How do you grip a surface where greasy side chains sit right beside charges? A binder has to cover the first without leaving the second buried and unpaired. That is the problem posed by this DUF4248 domain-containing protein from Myroides. Every structure and outcome here is computed rather than measured, and real binding may differ.

The target: MIIYAIDVVELTGRSYKTALRILNEVRVFYAKPPRAFVSYREFAMYMGLDENEVLEFINGGKSEKK

The starting design, a 92-residue minibinder: SLIELGKKLKQAPPEMKELVKQLKEVEKKTKDPFDLKVIRELRALVKDGPLSPGVEERAERILSKLSNLSHPVRRALPNIMDKFMLKVMKLQ

Folding the sequences together gives this model.
Amino acid sequence: MIIYAIDVVELTGRSYKTALRILNEVRVFYAKPPRAFVSYREFAMYMGLDENEVLEFINGGKSEKK
Amino acid sequence: SLIELGKKLKQAPPEMKELVKQLKEVEKKTKDPFDLKVIRELRALVKDGPLSPGVEERAERILSKLSNLSHPVRRALPNIMDKFMLKVMKLQ
Repeated sequence: MIIYAIDVVELTGRSYKTALRILNEVRVFYAKPPRAFVSYREFAMYMGLDENEVLEFINGGKSEKK
Repeated sequence: SLIELGKKLKQAPPEMKELVKQLKEVEKKTKDPFDLKVIRELRALVKDGPLSPGVEERAERILSKLSNLSHPVRRALPNIMDKFMLKVMKLQ
């Protein structure tokens, strides 16, 4: 499951710019290209968060609207 | 001013044209009026370029609408928006 900056905003309450910056840090940490997709697992591991909690949060946020 | 000039020099990089093309493809497949409005807002933002005045404020308005998009568009637009805004951040 791919995570985008909007997911990071909703999860962390930080600004969209900060969310993009965090995703860039994840890309660098895992030696990924600058625009590569970031998985929720990569994000969770980088941030020191539980993978299941991150996945559960993103799924709850995605199920709300049309 | 000098900031405006630097921003003009970056307004039409090839990757902005590709993002606009991707948004046109999404627009062609979209019928929901709210989704169409958001797609058009993002297309205009990308077309104006990453150095356009007020780009961050305009992006935040679009961001506030992403959670209300229909599922197919909600999956397509965040990818395009993130790529555009990464360019915005790179140029700052």

The binder docks mainly through its fifth helix, which lies across the target's Y4, A5, I6, Y16 and L20, while its fourth helix adds packing and a salt bridge to the target's K17. Each design below is made from the best one so far, the incumbent, and compared with it. Changes are always to the binder.

Q: In terms of predicted binding, is L69->E an improvement or a regression over the start?

A: A regression. L69 sits in a binder loop and has no steady contact with the target, yet with glutamate there the model cannot place the binder reliably. The contacts do not explain this loss.

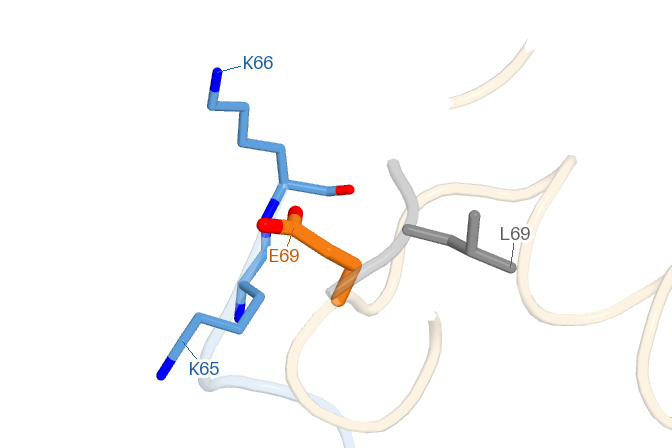
L69->E overlaid on the earlier pose, with the old side chain in gray, the new one in orange and the target's K65 and K66 in blue. Dashes in these pictures mark polar contacts in a single prediction; the text counts only contacts that most of the models share.

Q: If we introduce L66->F, should we expect the binder to improve?

A: Yes, a large improvement is expected, and this becomes the incumbent. The leucine, on the fourth helix, rests against the target's I6. Phenylalanine only grazes it, and the binder's L63 and M81 lose packing against the target's I6 and Y16, respectively. The larger ring may settle the binder's own helices, but the contacts alone do not account for the gain.

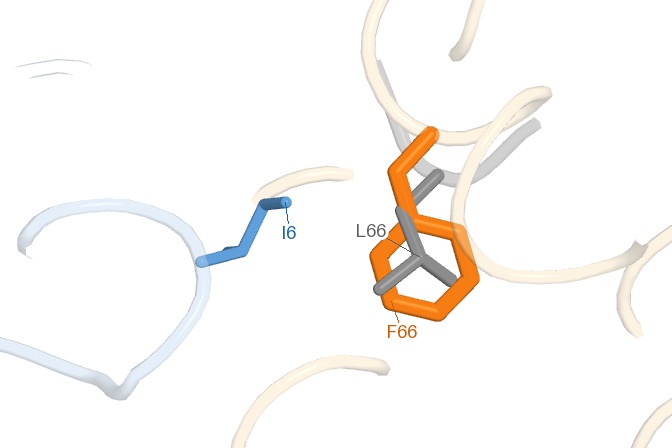
L66->F beside the target's I6.

Q: With M81->K, is the binder predicted to become less sticky toward the target?

A: Yes, far less sticky. M81, on the fifth helix, only brushes the target's Y16, but the lysine design has no dependable docking. A charge probably sits poorly in this greasy neighborhood.

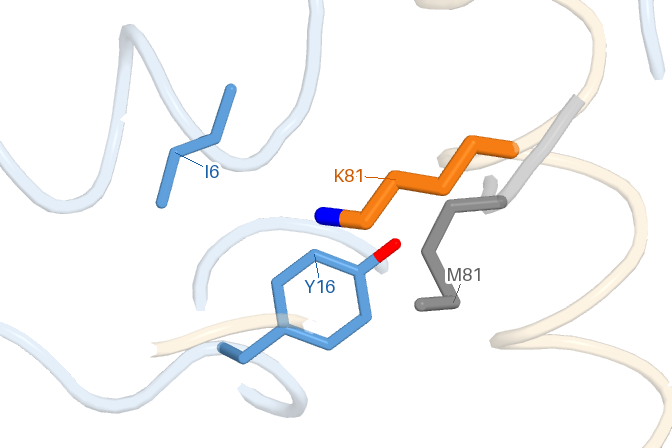
M81->K overlaid on the earlier pose, near the target's I6 and Y16.

Q: What is the predicted binding consequence of R74->N with L86->G?

A: Decline, and a large one. On the fifth helix, R74 forms salt bridges with the target's D7 and E10, while L86 nestles against the target's L20. Asparagine removes the charge, glycine removes the packing side chain, and no convincing complex remains. Either change could be responsible.

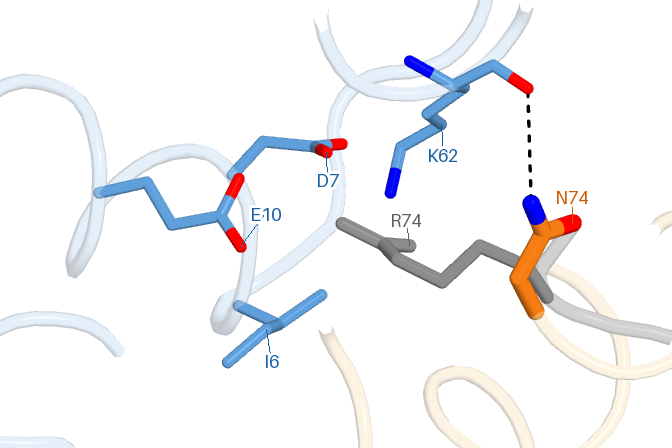
R74->N with the target's I6, D7, E10 and K62.

Q: Is E60->M with D82->P a modelled improvement or a regression?

A: A large regression. E60, on the fourth helix, hardly reaches the target's Y16. D82, in the middle of the fifth, hydrogen bonds to that tyrosine and to the backbone of the target's A5, and lies against A5 and L20. The new design's placement is uncertain. Proline cannot replace those side-chain bonds and tends to break helices, though this pair does not isolate its effect.

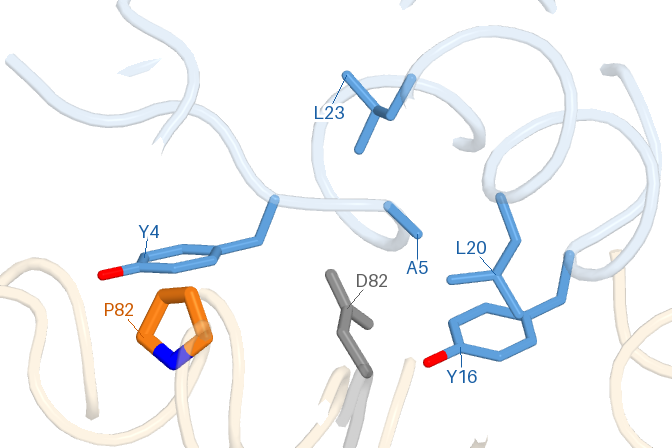
D82->P overlaid on the earlier pose, among the target's A5, Y16 and L20.

Q: Should we expect R75->Y to improve the binder?

A: No, expect a steep decline. On the fifth helix, R75 does three jobs on the target: a salt bridge to D7, a hydrogen bond to the I2 backbone and packing against Y4. Tyrosine instead leans on the target's K62 and hydrogen bonds to its backbone, a bond the binder's H71 now makes too. These contacts are apparently a poor trade for arginine's charge and reach.

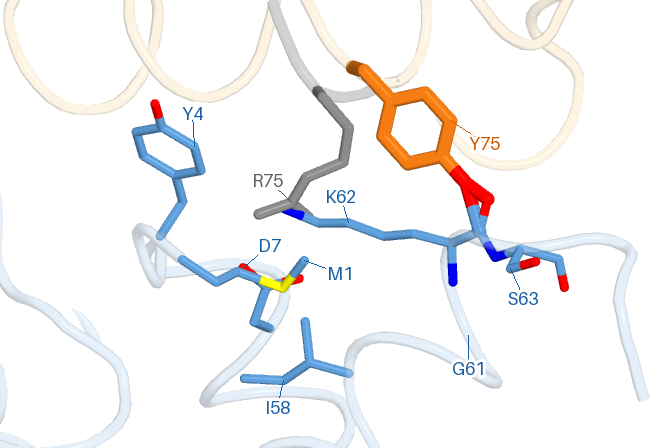
R75->Y with the target's Y4, D7 and K62.

Q: Does Q92->M make the binder less sticky in the model?

A: No, it is about equally sticky, so the incumbent stays. The binder's last residue skims the target's K17 as glutamine and finds no regular partner as methionine. Elsewhere, the binder's F66 gains packing against the target's I6. The chain's tip seems to matter little.

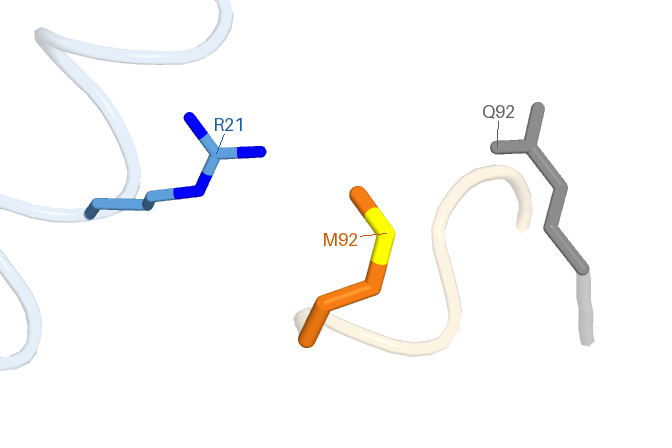
Q92->M near the target's R21, with the old binder overlaid on the new pose.

Q: What should E15->A with R74->A do to binding?

A: Decline, predicted to be severe. E15, in a binder loop, pairs with the target's R35, and R74 pairs with the target's D7 and E10. Alanines can keep none of these salt bridges, and the docking becomes unreliable. We cannot divide the blame between the two changes.

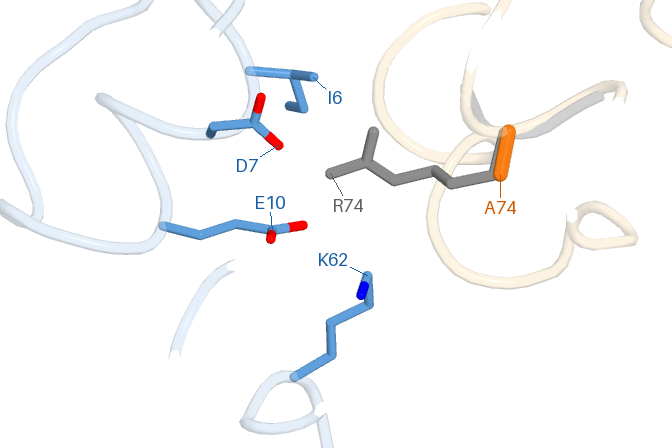
R74->A overlaid on the earlier pose, near the target's D7 and E10.

Q: For predicted binding, is D82->S an improvement or a regression?

A: A large regression, with no trustworthy binding position. Serine can form hydrogen bonds, but it is shorter than aspartate and uncharged. It probably cannot span the target's A5 backbone and Y16.

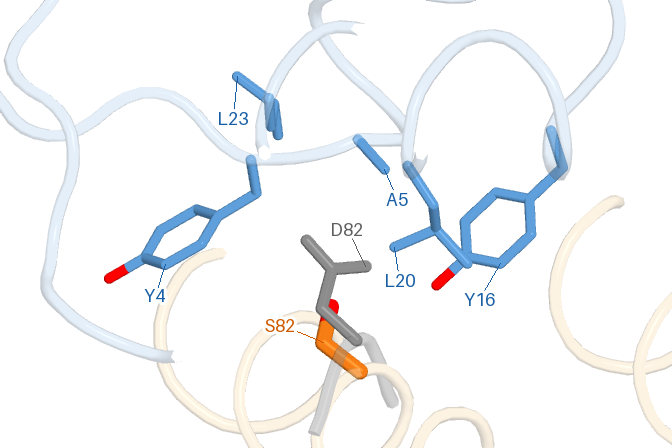
D82->S overlaid on the earlier pose, with the target's A5, Y16 and L20.

Q: If we introduce D82->L, should we expect better binding?

A: No, expect a sharp decline. Again the model finds no clear fit. Leucine is roughly aspartate's shape and might suit the target's A5 and L20, but its side chain makes no hydrogen bonds. Taken with serine, this suggests that the position needs both reach and polarity.

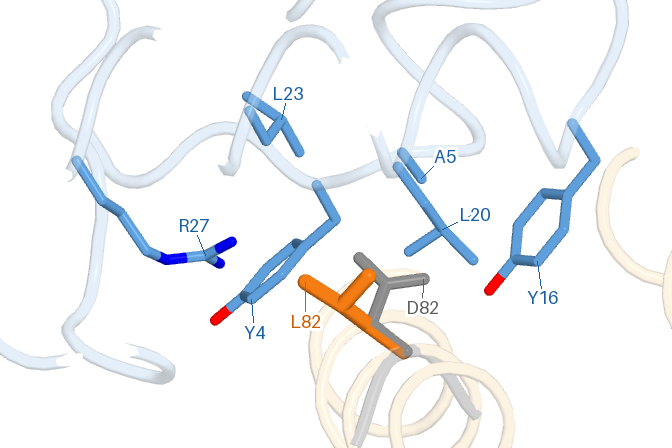
D82->L overlaid on the earlier pose, facing the target's A5, Y16 and L20.

Q: With N79->H, does the modelled binder become less sticky?

A: No, it is about as sticky as before, and the change is not kept. N79, on the fifth helix, sits against the target's Y4. Histidine keeps that contact and adds the target's F37, while the binder's R74 picks up the target's I6. Touching more residues does not automatically help.

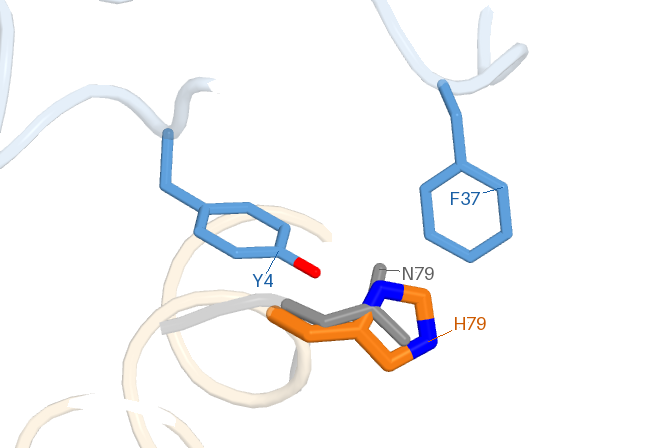
N79->H beside the target's Y4 and F37.

Q: What verdict describes the computed effect of R74->E?

A: Decline, by a wide margin. The salt bridges to the target's D7 and E10 vanish, glutamate finds no lasting contact, and the binder shifts. Repulsion between acids is the likely cause. This single change also supports the idea that losing R74 hurts the earlier paired designs.

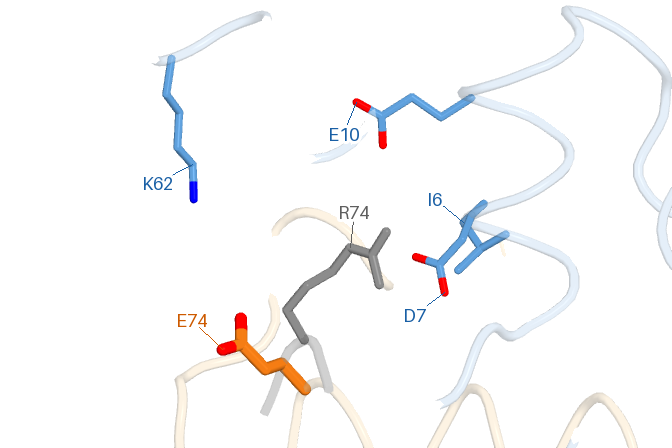
R74->E with the target's I6, D7, E10 and K62.

Q: Is E15->Y with F66->E a predicted improvement or a regression over the incumbent?

A: A large regression. Tyrosine gives up the salt bridge to the target's R35, glutamate puts a charge where phenylalanine lightly meets the target's I6, and the arrangement of the complex is left in doubt. Both are plausible costs, and neither is tested alone.

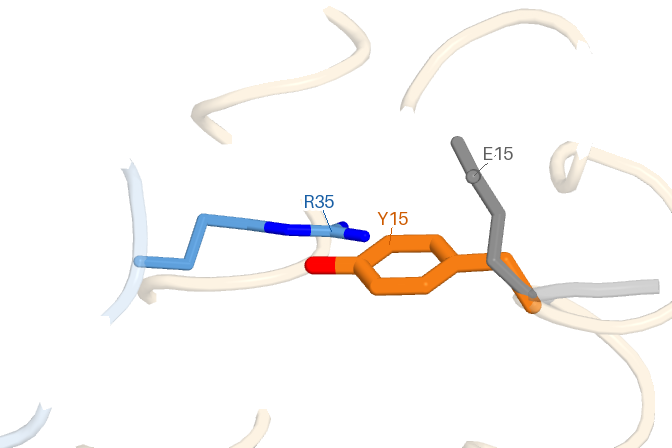
E15->Y overlaid on the earlier pose, beside the target's R35.

Q: Should we expect K90->E to improve the binder?

A: Yes, improvement is expected, and this is the new incumbent. K90, late in the fifth helix, has no consistent partner, whereas glutamate forms a salt bridge with the target's R35. Reversing the charge likely turns an unfavorable neighbor of that arginine into an attractive one.

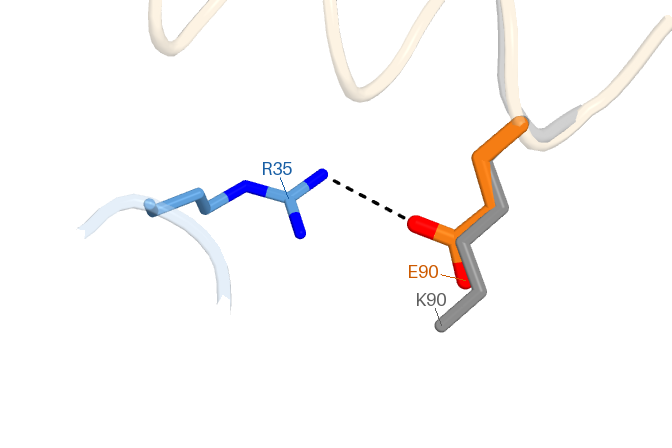
K90->E beside the target's R35.

Q: With P78->A, is the binder predicted to lose stickiness?

A: No, it is predicted to become stickier, and the change is carried forward. P78, within the fifth helix, presses on the target's Y4 and I6. Alanine keeps only Y4, but the binder's F66 now settles against the target's I6, and the binder's M89 against the target's R21. Alanine restores a backbone hydrogen bond donor, so a more regular helix may explain the gain.

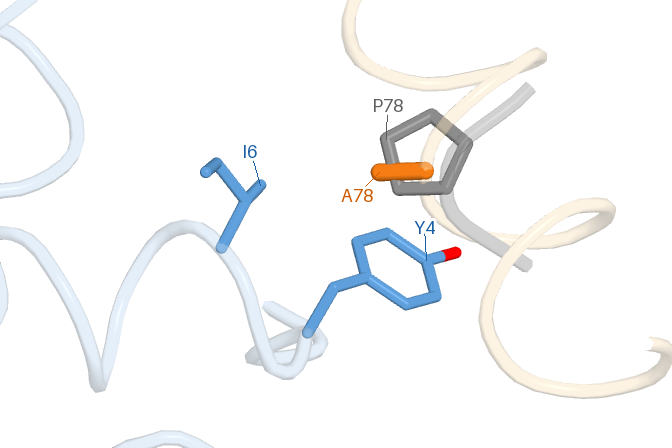
P78->A with the target's Y4 and I6.

Q: What is the expected binding consequence of P72->E with N79->S?

A: Decline. Position 72, early in the fifth helix, makes no sustained target contact either way, and serine at 79 still meets the target's Y4, as asparagine does. The contacts offer no clear reason, and the two effects cannot be separated.

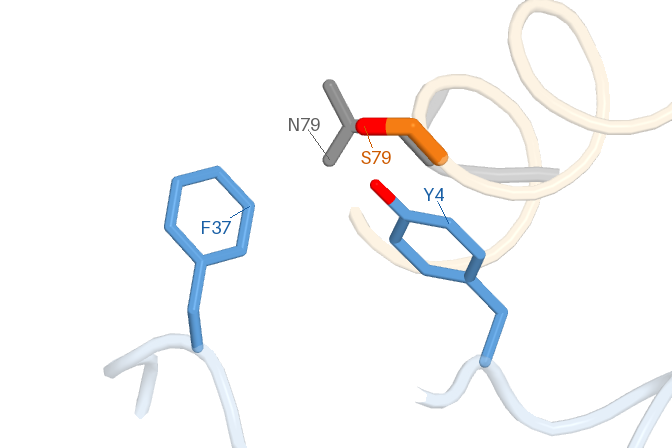
N79->S near the target's Y4 and F37.

Q: In modelled binding, is K83->Q with K87->T an improvement or a regression?

A: An improvement, and both changes are kept. These fifth-helix lysines make only glancing contact with the target's R35. Glutamine and threonine each hydrogen bond to it, and Q83 adds a bond involving backbone, although the binder's M89 loses its packing on the target's R21. Swapping like charges for neutral polar partners probably helps, but the credit belongs to the pair.

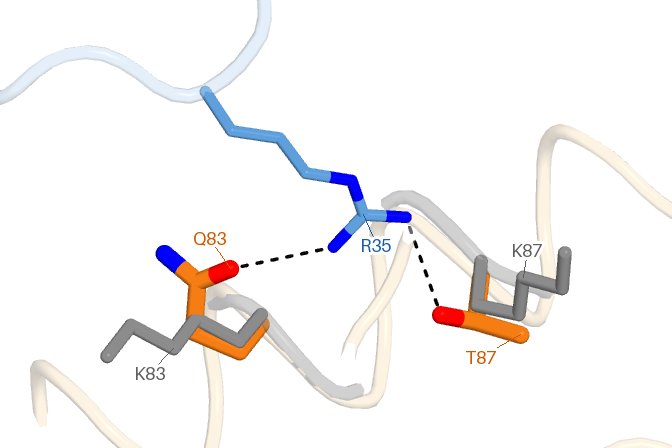
K83->Q and K87->T around the target's R35.

The best design overall carries L66->F, P78->A, K83->Q, K87->T and K90->E. It is predicted to bind far better than the start, with a confidently modelled interface.

Its sequence: SLIELGKKLKQAPPEMKELVKQLKEVEKKTKDPFDLKVIRELRALVKDGPLSPGVEERAERILSKFSNLSHPVRRALANIMDQFMLTVMELQ

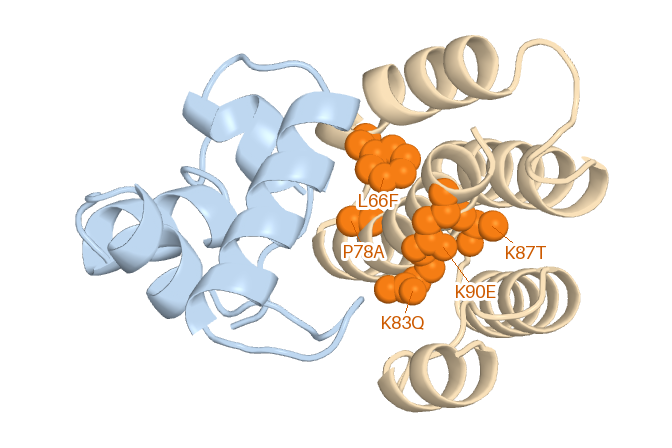
The final complex, with the target in pale blue, the binder in pale orange and the side chains that differ from the start as orange spheres.

So what does this target want? The predictions favor a helix whose chemistry changes along its length. At one end, the binder's R74 and R75 supply positive charge for the target's acidic D7 and E10 patch. In the middle, the binder's D82 links the target's A5 backbone and Y16. Toward the other end, the target's R35 is best met by neutral hydrogen bonding side chains at binder positions 83 and 87 and an acid at 90.

Around these polar anchors, the predictions favor phenylalanine at binder position 66 and alanine over proline at 78. The best design also keeps its greasy L63, M81 and M85 on the target's Y16, and its L86 and M89 on the target's L20. The predictions argue against replacing either arginine or D82, putting lysine at 81 or glutamate at 69, and crowding the target's R35 with lysines.